Student: The target is bacterial phosphopantetheine adenylyltransferase, with this sequence: MNAIYPGSFDPITNGHLDIARRALSLFDGLTVLIAKNPRKAGLFTIEERTALILGAFDHDPRVKVDSFEGLLVDYARSANANLVIRGLRAVADFEYEFQMANMNRHLYPSMETAFLMTGADFYVSSSLVREVSALGGNIDDLVPPGVAAALREKVAKRSG

The starting minibinder is: MVIITVKNKNFNVTLIGKKKEDVPMILAMILKILSMQPEKIKKAGNPLVKKIKELSKKEPTEKELKELNQELKDFLEKQ

Predicted structure:
Amino acid sequence: MNAIYPGSFDPITNGHLDIARRALSLFDGLTVLIAKNPRKAGLFTIEERTALILGAFDHDPRVKVDSFEGLLVDYARSANANLVIRGLRAVADFEYEFQMANMNRHLYPSMETAFLMTGADFYVSSSLVREVSALGGNIDDLVPPGVAAALREKVAKRSG
Amino acid sequence: MVIITVKNKNFNVTLIGKKKEDVPMILAMILKILSMQPEKIKKAGNPLVKKIKELSKKEPTEKELKELNQELKDFLEKQ
């Protein structure tokens, strides 16, 4: 059984990596699925995010990277994917996530959602990583090494 | 590893925790799901809610969590 793990991954963090590795311990393969937001430019392009994700997994053949725009269920249906992985950081996020899981099942009845609790050691969002990095803070222990290098490069280009 | 599936005709979600430290959050999420149910189901579920709250006050064993998972399944399938 192959699972899909949707998110912005702008960039992938150690929290994402923890969730993805736990999913790989439970399932045969994983598609890390980049959700495109046409209204908002990300820090990294889709191509950059793809390379950072693949590198973070050392190109593990069980890990695929793809991207989508629009409804998750339309992607899932076209890919014959019935299992969605979501990370959860807090109970406050859960009500929205549960409502979305219910809507997705209404639209695609074969879809199931597994919520994996984010460990306390990995509880940092991509947006916080981007913000702290932009202010010159050290985020090296929050992201994969390749991501840390890429973030430093983005910050250097802006200030330079 | 802690795995609890919460499902009925309207929803099917699985809550997965890495360690015992995730259990309080998982139990809180189960309570949240139960609180979002129609009033008839909420009233029928009051004994289960009380049990989950008692488990939240301690460090439940793996056996207790497996029993909760089965009780939750049985309850929701009857609704």
């Amino acid at each position: 059984m192959n699972a899909i793990y949707p998110g912005s991954f702008d960039p992938i963090t150690n929290g994402h990596l923890d969730i993805a590795r736990r999913a790989l311990s439970l399932f045969d393969g994983l598609t890390v699925l980049i959700a495109k937001n046409p209204r908002k430019a990300g820090l990294f392009t889709i191509e950059e995010r793809t390379a950072l994700i693949l590198g973070a997994f050392d190109h593990d053949p069980r890990v695929k990277v793809d991207s989508f725009e629009g409804l998750l269920v339309d992607y899932a249906r076209s890919a014959n994917a019935n299992l969605v992985i979501r990370g959860l950081r807090a109970v406050a996020d859960f009500e929205y996530e549960f409502q979305m899981a219910n809507m997705n099942r209404h639209l695609y009845p074969s879809m199931e959602t597994a919520f994996l609790m984010t460990g306390a050691d990995f509880y940092v969002s991509s947006s916080l990583v981007r913000e702290v990095s932009a202010l010159g803070g050290n985020i090296d222990d929050l992201v994969p090494p390749g991501v840390a290098a890429a973030l430093r490069e983005k910050v250097a280009k802006r200030s330079g | 590893m802690v795995i609890i599936t919460v499902k009925n005709k309207n929803f099917n979600v699985t809550l997965i925790g890495k360690k015992k430290e995730d259990v309080p959050m998982i139990l809180a999420m189960i309570l949240k799901i139960l609180s979002m149910q129609p009033e008839k189901i909420k009233k029928a579920g009051n004994p289960l809610v009380k049990k989950i709250k008692e488990l939240s006050k301690k460090e439940p064993t793996e056996k207790e969590l497996k029993e909760l998972n089965q009780e939750l399944k049985d309850f929701l399938e009857k609704q």

Tutor: All the structures and binding effects we discuss are predicted by computation, and none is measured.

Student: What does I16L do to the binder?

Tutor: It is predicted to be harmful. I16 sits in the binder's second strand, where its backbone hydrogen-bonds to the target's F115 and M117 and its side chain rests against the target's L26 and L116. With leucine, the binder cannot be placed reliably, so there are no new contacts to compare. Isoleucine branches close to the backbone, which suits a strand, and leucine may lose both that preference and the local fit. The starting design remains the parent sequence.

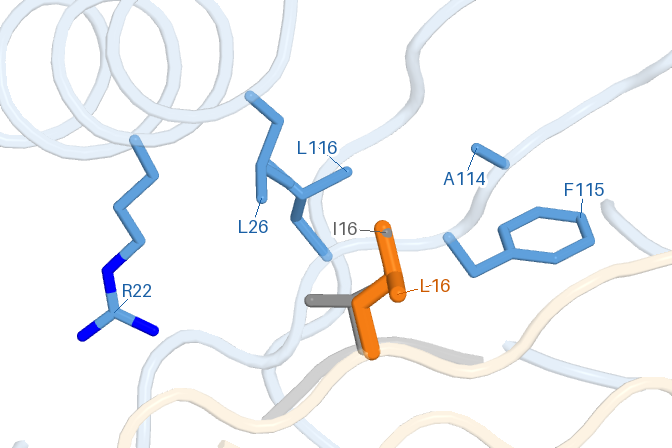
I16L is shown with target residues R22, L26, A114, F115 and L116, with the old side chain in gray, the new one in orange and the target's residues in blue. In every panel, a dashed line is a polar contact in that particular model; some don't hold up in repeat predictions, and the text doesn't count them.

Student: How does L15A fare?

Tutor: This design is expected to be a much weaker binder. L15, in the same strand, lies against the target's aromatic F94 and F115. Alanine cuts the side chain back to a methyl group, and the prediction no longer settles on a bound arrangement. I infer that leucine's fit against those rings helps seat the strand.

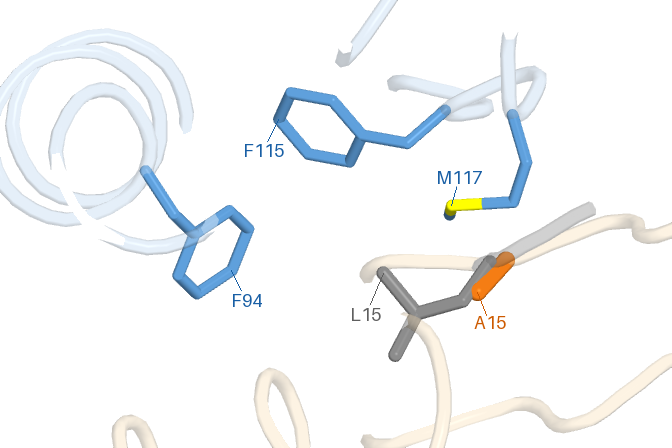
L15A is shown with target residues F94, F115 and M117.

Student: What about M1R?

Tutor: That change is predicted to be harmless, with no clear gain. M1, at the binder's N-terminus, touches the target's L26. Arginine keeps that contact and adds a hydrogen bond to the target's S25. A bond made by a flexible chain end, in competition with water, may be worth little. The parent sequence keeps methionine.

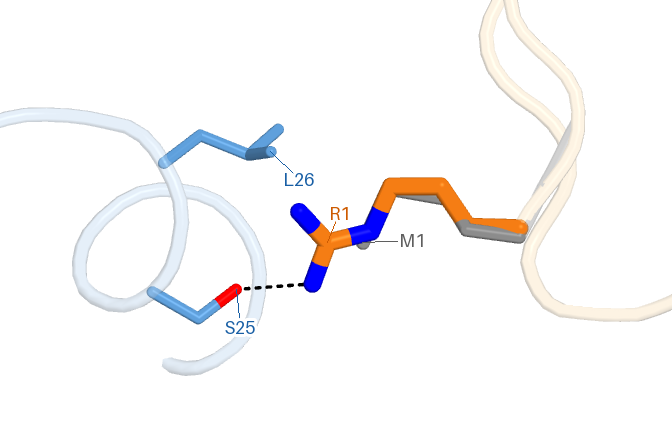
M1R is shown with target residues S25 and L26.

Student: What happens with M25D?

Tutor: It is expected to reduce affinity. M25, in the binder's first helix, nestles against the target's R89, A90 and M117. The aspartate design has no dependable placement on the target. Although the arginine might seem to invite an acid, aspartate is short and costly to strip of water, so it probably cannot replace methionine's nonpolar contact.

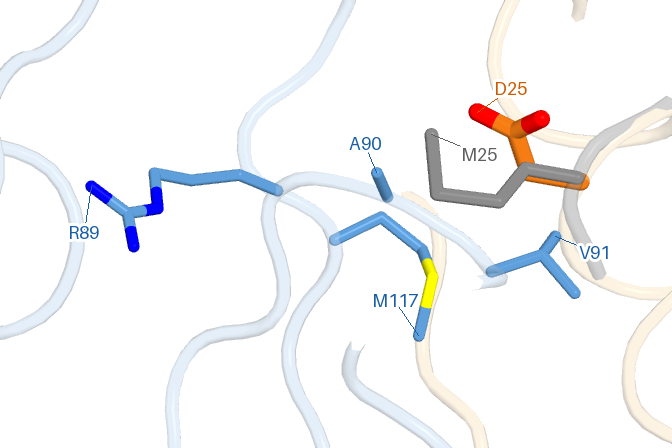
M25D is shown with target residues R89, A90, V91 and M117.

Student: And M29W?

Tutor: The change is predicted to diminish binding sharply. M29, a turn further along that helix, reaches into a hydrophobic patch formed by the target's L88, V91, F94 and M117. With tryptophan, no convincing complex emerges. Its large, rigid rings probably need more room than there is between the helix and the target.

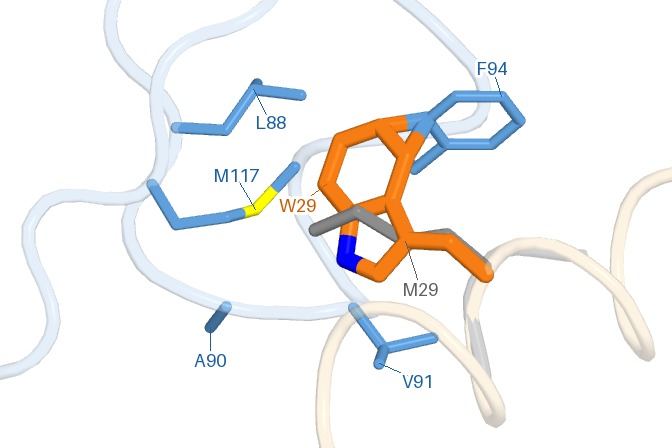
M29W is shown with target residues L88, A90, V91, F94 and M117.

Student: What is the outcome for L15V?

Tutor: Valine is predicted to be very harmful here. Leucine's contacts with the target's F94 and F115 give way to an uncertain binding mode, as with alanine. Valine is hydrophobic and well suited to strands, so those properties alone seem insufficient. The site probably depends on leucine's reach and shape.

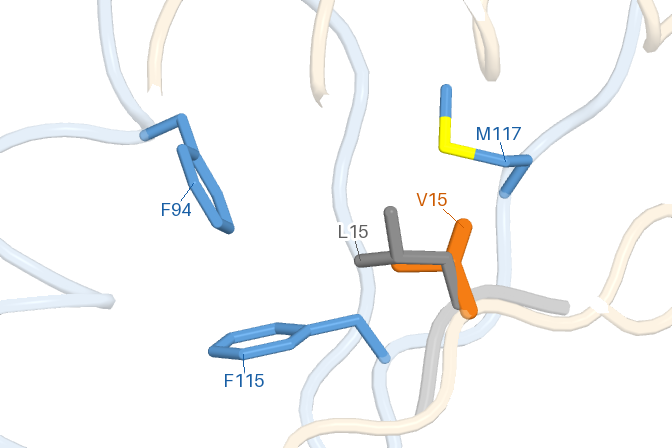
L15V is shown with target residues F94, F115 and M117.

Student: What does K18F do?

Tutor: It is expected to enhance affinity greatly. The binder's K18, in the loop after the second strand, forms a salt bridge with the target's D18 and leans on the target's R22. Phenylalanine gives up the salt bridge, stays against R22 and also reaches the target's L26 and L116. Covering those leucines with a ring plausibly outweighs an exposed charge pair.

Elsewhere, the binder's M25 trades the target's R89 for V91, the binder's M29 loses touch with V91, and the binder's K19 comes near the similarly charged target R22. The K18F design becomes the parent sequence.

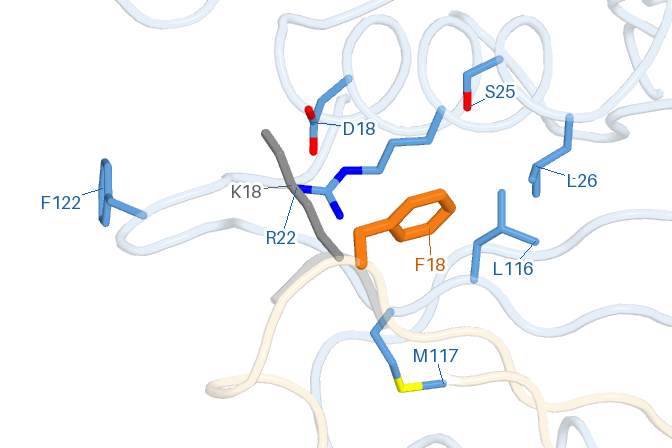
K18F is shown with target residues D18, R22, S25, L26, L116, M117 and F122.

Student: How does N12E compare with that parent sequence?

Tutor: It is expected to be a far weaker binder. N12, in the binder's second strand, rests against the target's R105. Glutamate keeps that contact and forms a salt bridge with it, but also brings a negative charge close to the target's E112. Repulsion, together with the cost of partly burying a charge, may overwhelm the attraction. The neutral asparagine stays.

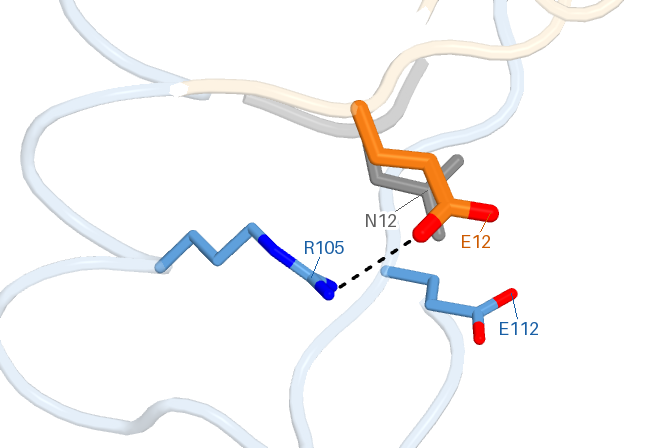
N12E is shown with target residues R105 and E112.

Student: What about K32L?

Tutor: The change is predicted to be harmless, leaving binding about where it is. K32, in the binder's first helix, contacts the target's F94 and E95 and forms a salt bridge with E95. Leucine retains only a touch against E95. Meanwhile, the binder's M25 shifts from the target's V91 back to R89, and the binder's M29 regains V91. The salt bridge appears dispensable, but leucine offers no advantage, so the parent sequence keeps lysine.

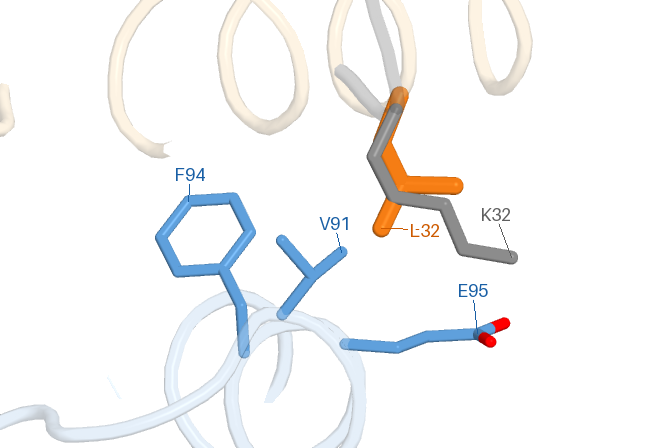
K32L is shown with target residues V91, F94 and E95.

Student: What happens with M29V?

Tutor: It is predicted to boost binding. In the parent sequence, M29 touches the target's L88, F94 and M117, whereas valine touches only F94. The binder's L15 and K32 also lose their contacts with F94. These losses do not explain the gain. One possibility, consistent with the tryptophan result, is that space is tight and a compact side chain lets the helix settle more comfortably. The parent sequence now carries K18F and M29V.

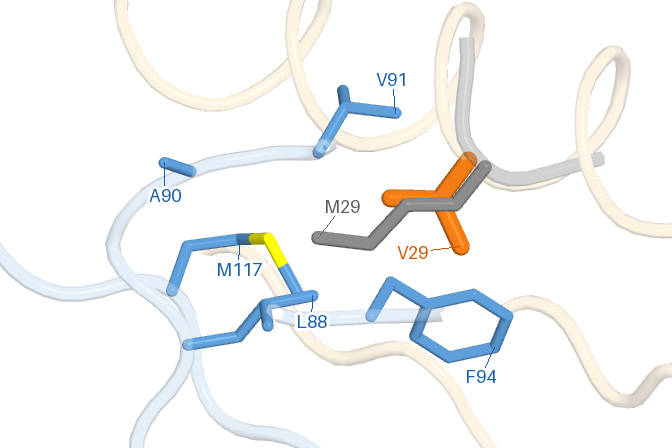
M29V is shown with target residues L88, A90, V91, F94 and M117.

Student: And I33L?

Tutor: This one is expected to reduce affinity. I33, in the binder's first helix, sits against the target's F94 and F98, and leucine does the same. Around it, the binder's V29 gains the target's L88 and the binder's M36 gains F94, while the binder's K32 no longer rests against the target's E95. The contacts give no clear cause, though isoleucine's shape may fit the rings more closely. It stays in the parent sequence.

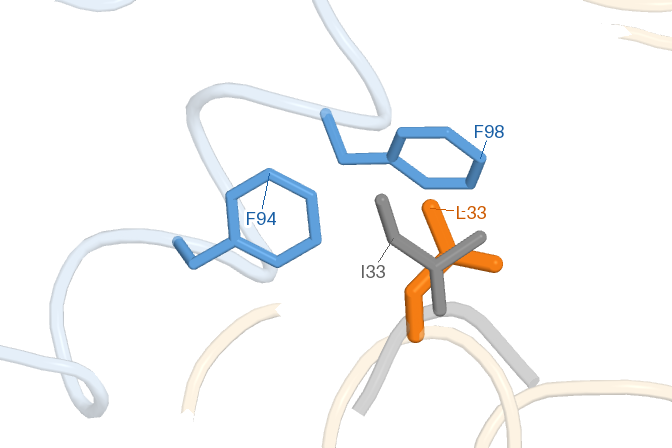
I33L is shown with target residues F94 and F98.

Student: How does G17F fare?

Tutor: It is predicted to be strongly harmful. G17, at the end of the binder's second strand, only grazes the target's M117, and phenylalanine finds no lasting partner on the target. The binder's V13 gains the target's F94 and the binder's M25 swaps the target's V91 for L88, while the binder's F18 loses the target's L116. Glycine may provide the room or backbone freedom needed to position the neighboring ring.

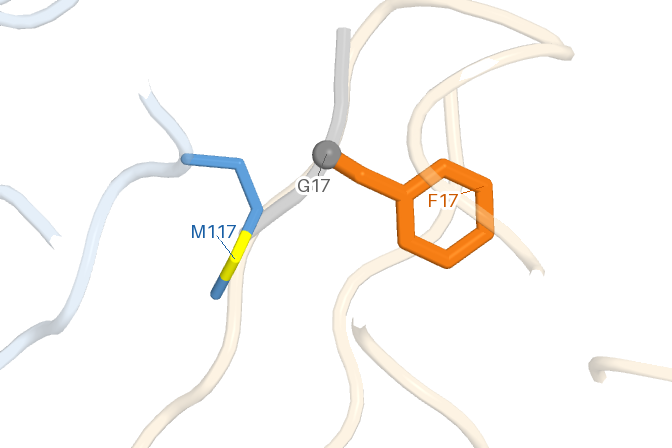
G17F is shown with target residue M117.

Student: What does V13A do?

Tutor: The design is expected to be a weaker binder. V13, in the binder's second strand, lies against the target's F98 and F115. Alanine still touches those residues, so a change of partners is not the explanation. It probably covers less of their surface, and it is also less inclined than valine to form a strand.

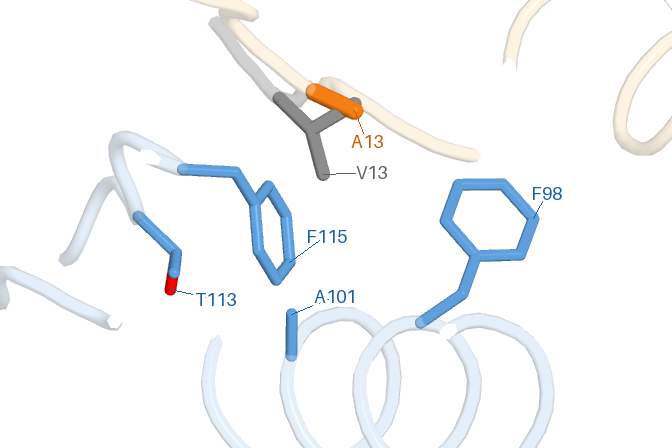
V13A is shown with target residues F98, A101, T113 and F115.

Student: What about L15P?

Tutor: Proline is predicted to diminish binding severely. L15 contacts the target's F115 in the current parent sequence, and with proline the binder's position becomes uncertain. Besides losing leucine's shape, proline lacks a backbone amide hydrogen and restricts the chain's geometry. That could distort the strand between the binder's T14 and I16, whose backbones pair with the target's strand.

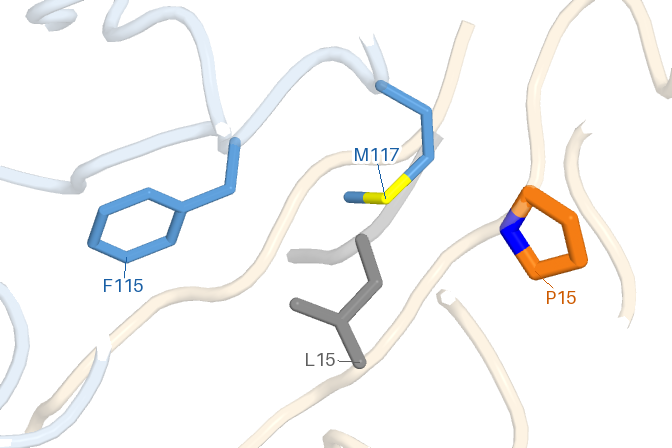
L15P is shown laid onto the earlier design's pose, with target residues F115 and M117.

Student: What is the outcome for K19D?

Tutor: It is predicted to be harmless, without being helpful. K19, in the loop before the binder's first helix, puts a positive charge near the target's R22. Aspartate removes that pairing of similar charges but only brushes the arginine. Any repulsion is probably weak to begin with, perhaps because water screens it. The parent sequence keeps K19.

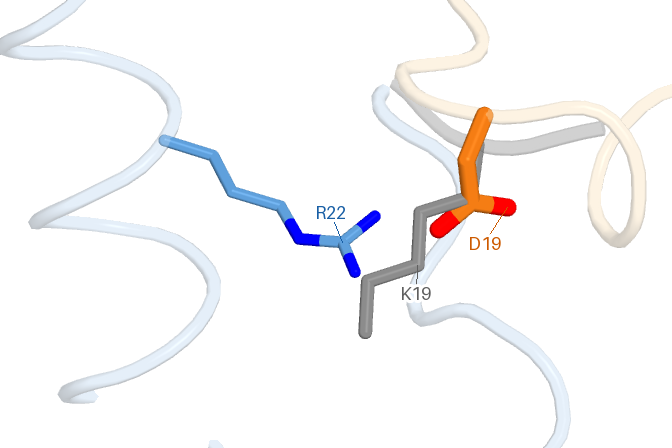
K19D is shown with target residue R22.

Student: And L15F?

Tutor: That change is expected to reduce affinity greatly. Leucine fits against the target's F115, but the phenylalanine design yields no trustworthy complex. A ring might seem a natural partner for another ring, yet it may be too bulky here. Taken with alanine, valine and proline, it suggests that this position needs a close match in size and shape.

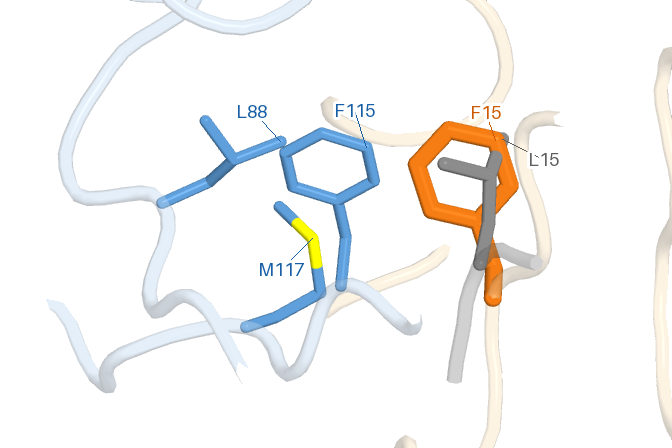
L15F is shown with target residues L88, F115 and M117.

Student: What happens with K19Y?

Tutor: Binding is predicted to be essentially unchanged. Tyrosine replaces the positive charge near the target's R22 with a ring that lies against the arginine. Such contacts can be favorable, but this one brings no evident benefit. Since aspartate also makes little difference, the position seems tolerant, and the change is not carried forward.

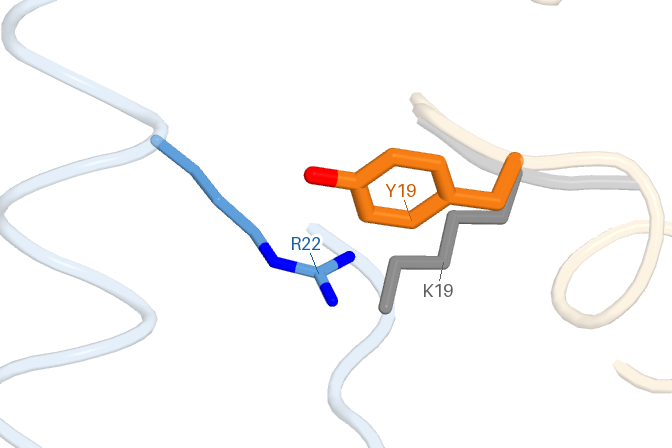
K19Y is shown with target residue R22.

Student: Which design comes out best overall?

Tutor: The one carrying K18F and M29V, which is expected to be a much stronger binder than the starting design and has a confidently modelled interface. Its sequence is: MVIITVKNKNFNVTLIGFKKEDVPMILAVILKILSMQPEKIKKAGNPLVKKIKELSKKEPTEKELKELNQELKDFLEKQ

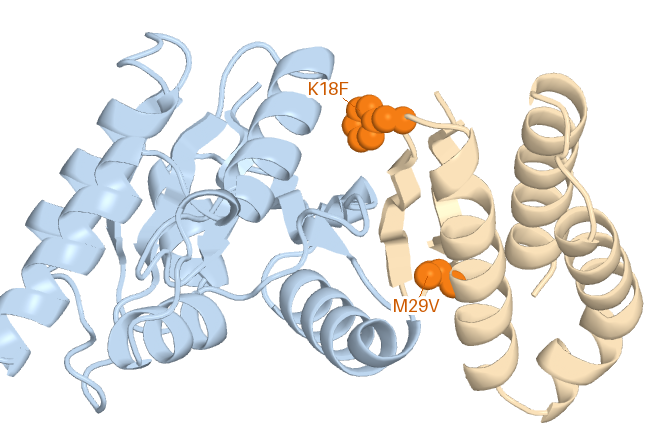
The whole final complex is shown with the target in pale blue, the binder in pale orange and the side chains that differ from the start as orange spheres.

Student: What does this target want from a binder?

Tutor: The predictions favor a strand that pairs with the target's own, backed by closely fitting hydrophobic side chains. The binder's T14 and I16 make backbone hydrogen bonds along the target's T113, F115 and M117. On that strand, the preferred residues are valine at 13, leucine at 15 and isoleucine at 16, followed by glycine at 17. An aromatic ring at binder position 18, covering the target's L26 and L116 beside R22, gives the largest predicted gain.

On the binder's helix, the predictions favor methionine at 25 against the target's A90, V91 and M117, a compact valine at 29 against F94, and isoleucine at 33 against F94 and F98. Binder positions 1, 19 and 32 tolerate the replacements tried.

They disfavor bulky rings at binder positions 15, 17 and 29, shorter side chains at 13 and 15, proline at 15, and acids at 12 and 25. Even swapping isoleucine for leucine at 16 or 33 is predicted to be harmful. Across these designs, a good nonpolar fit appears to matter more than an added salt bridge or side-chain hydrogen bond.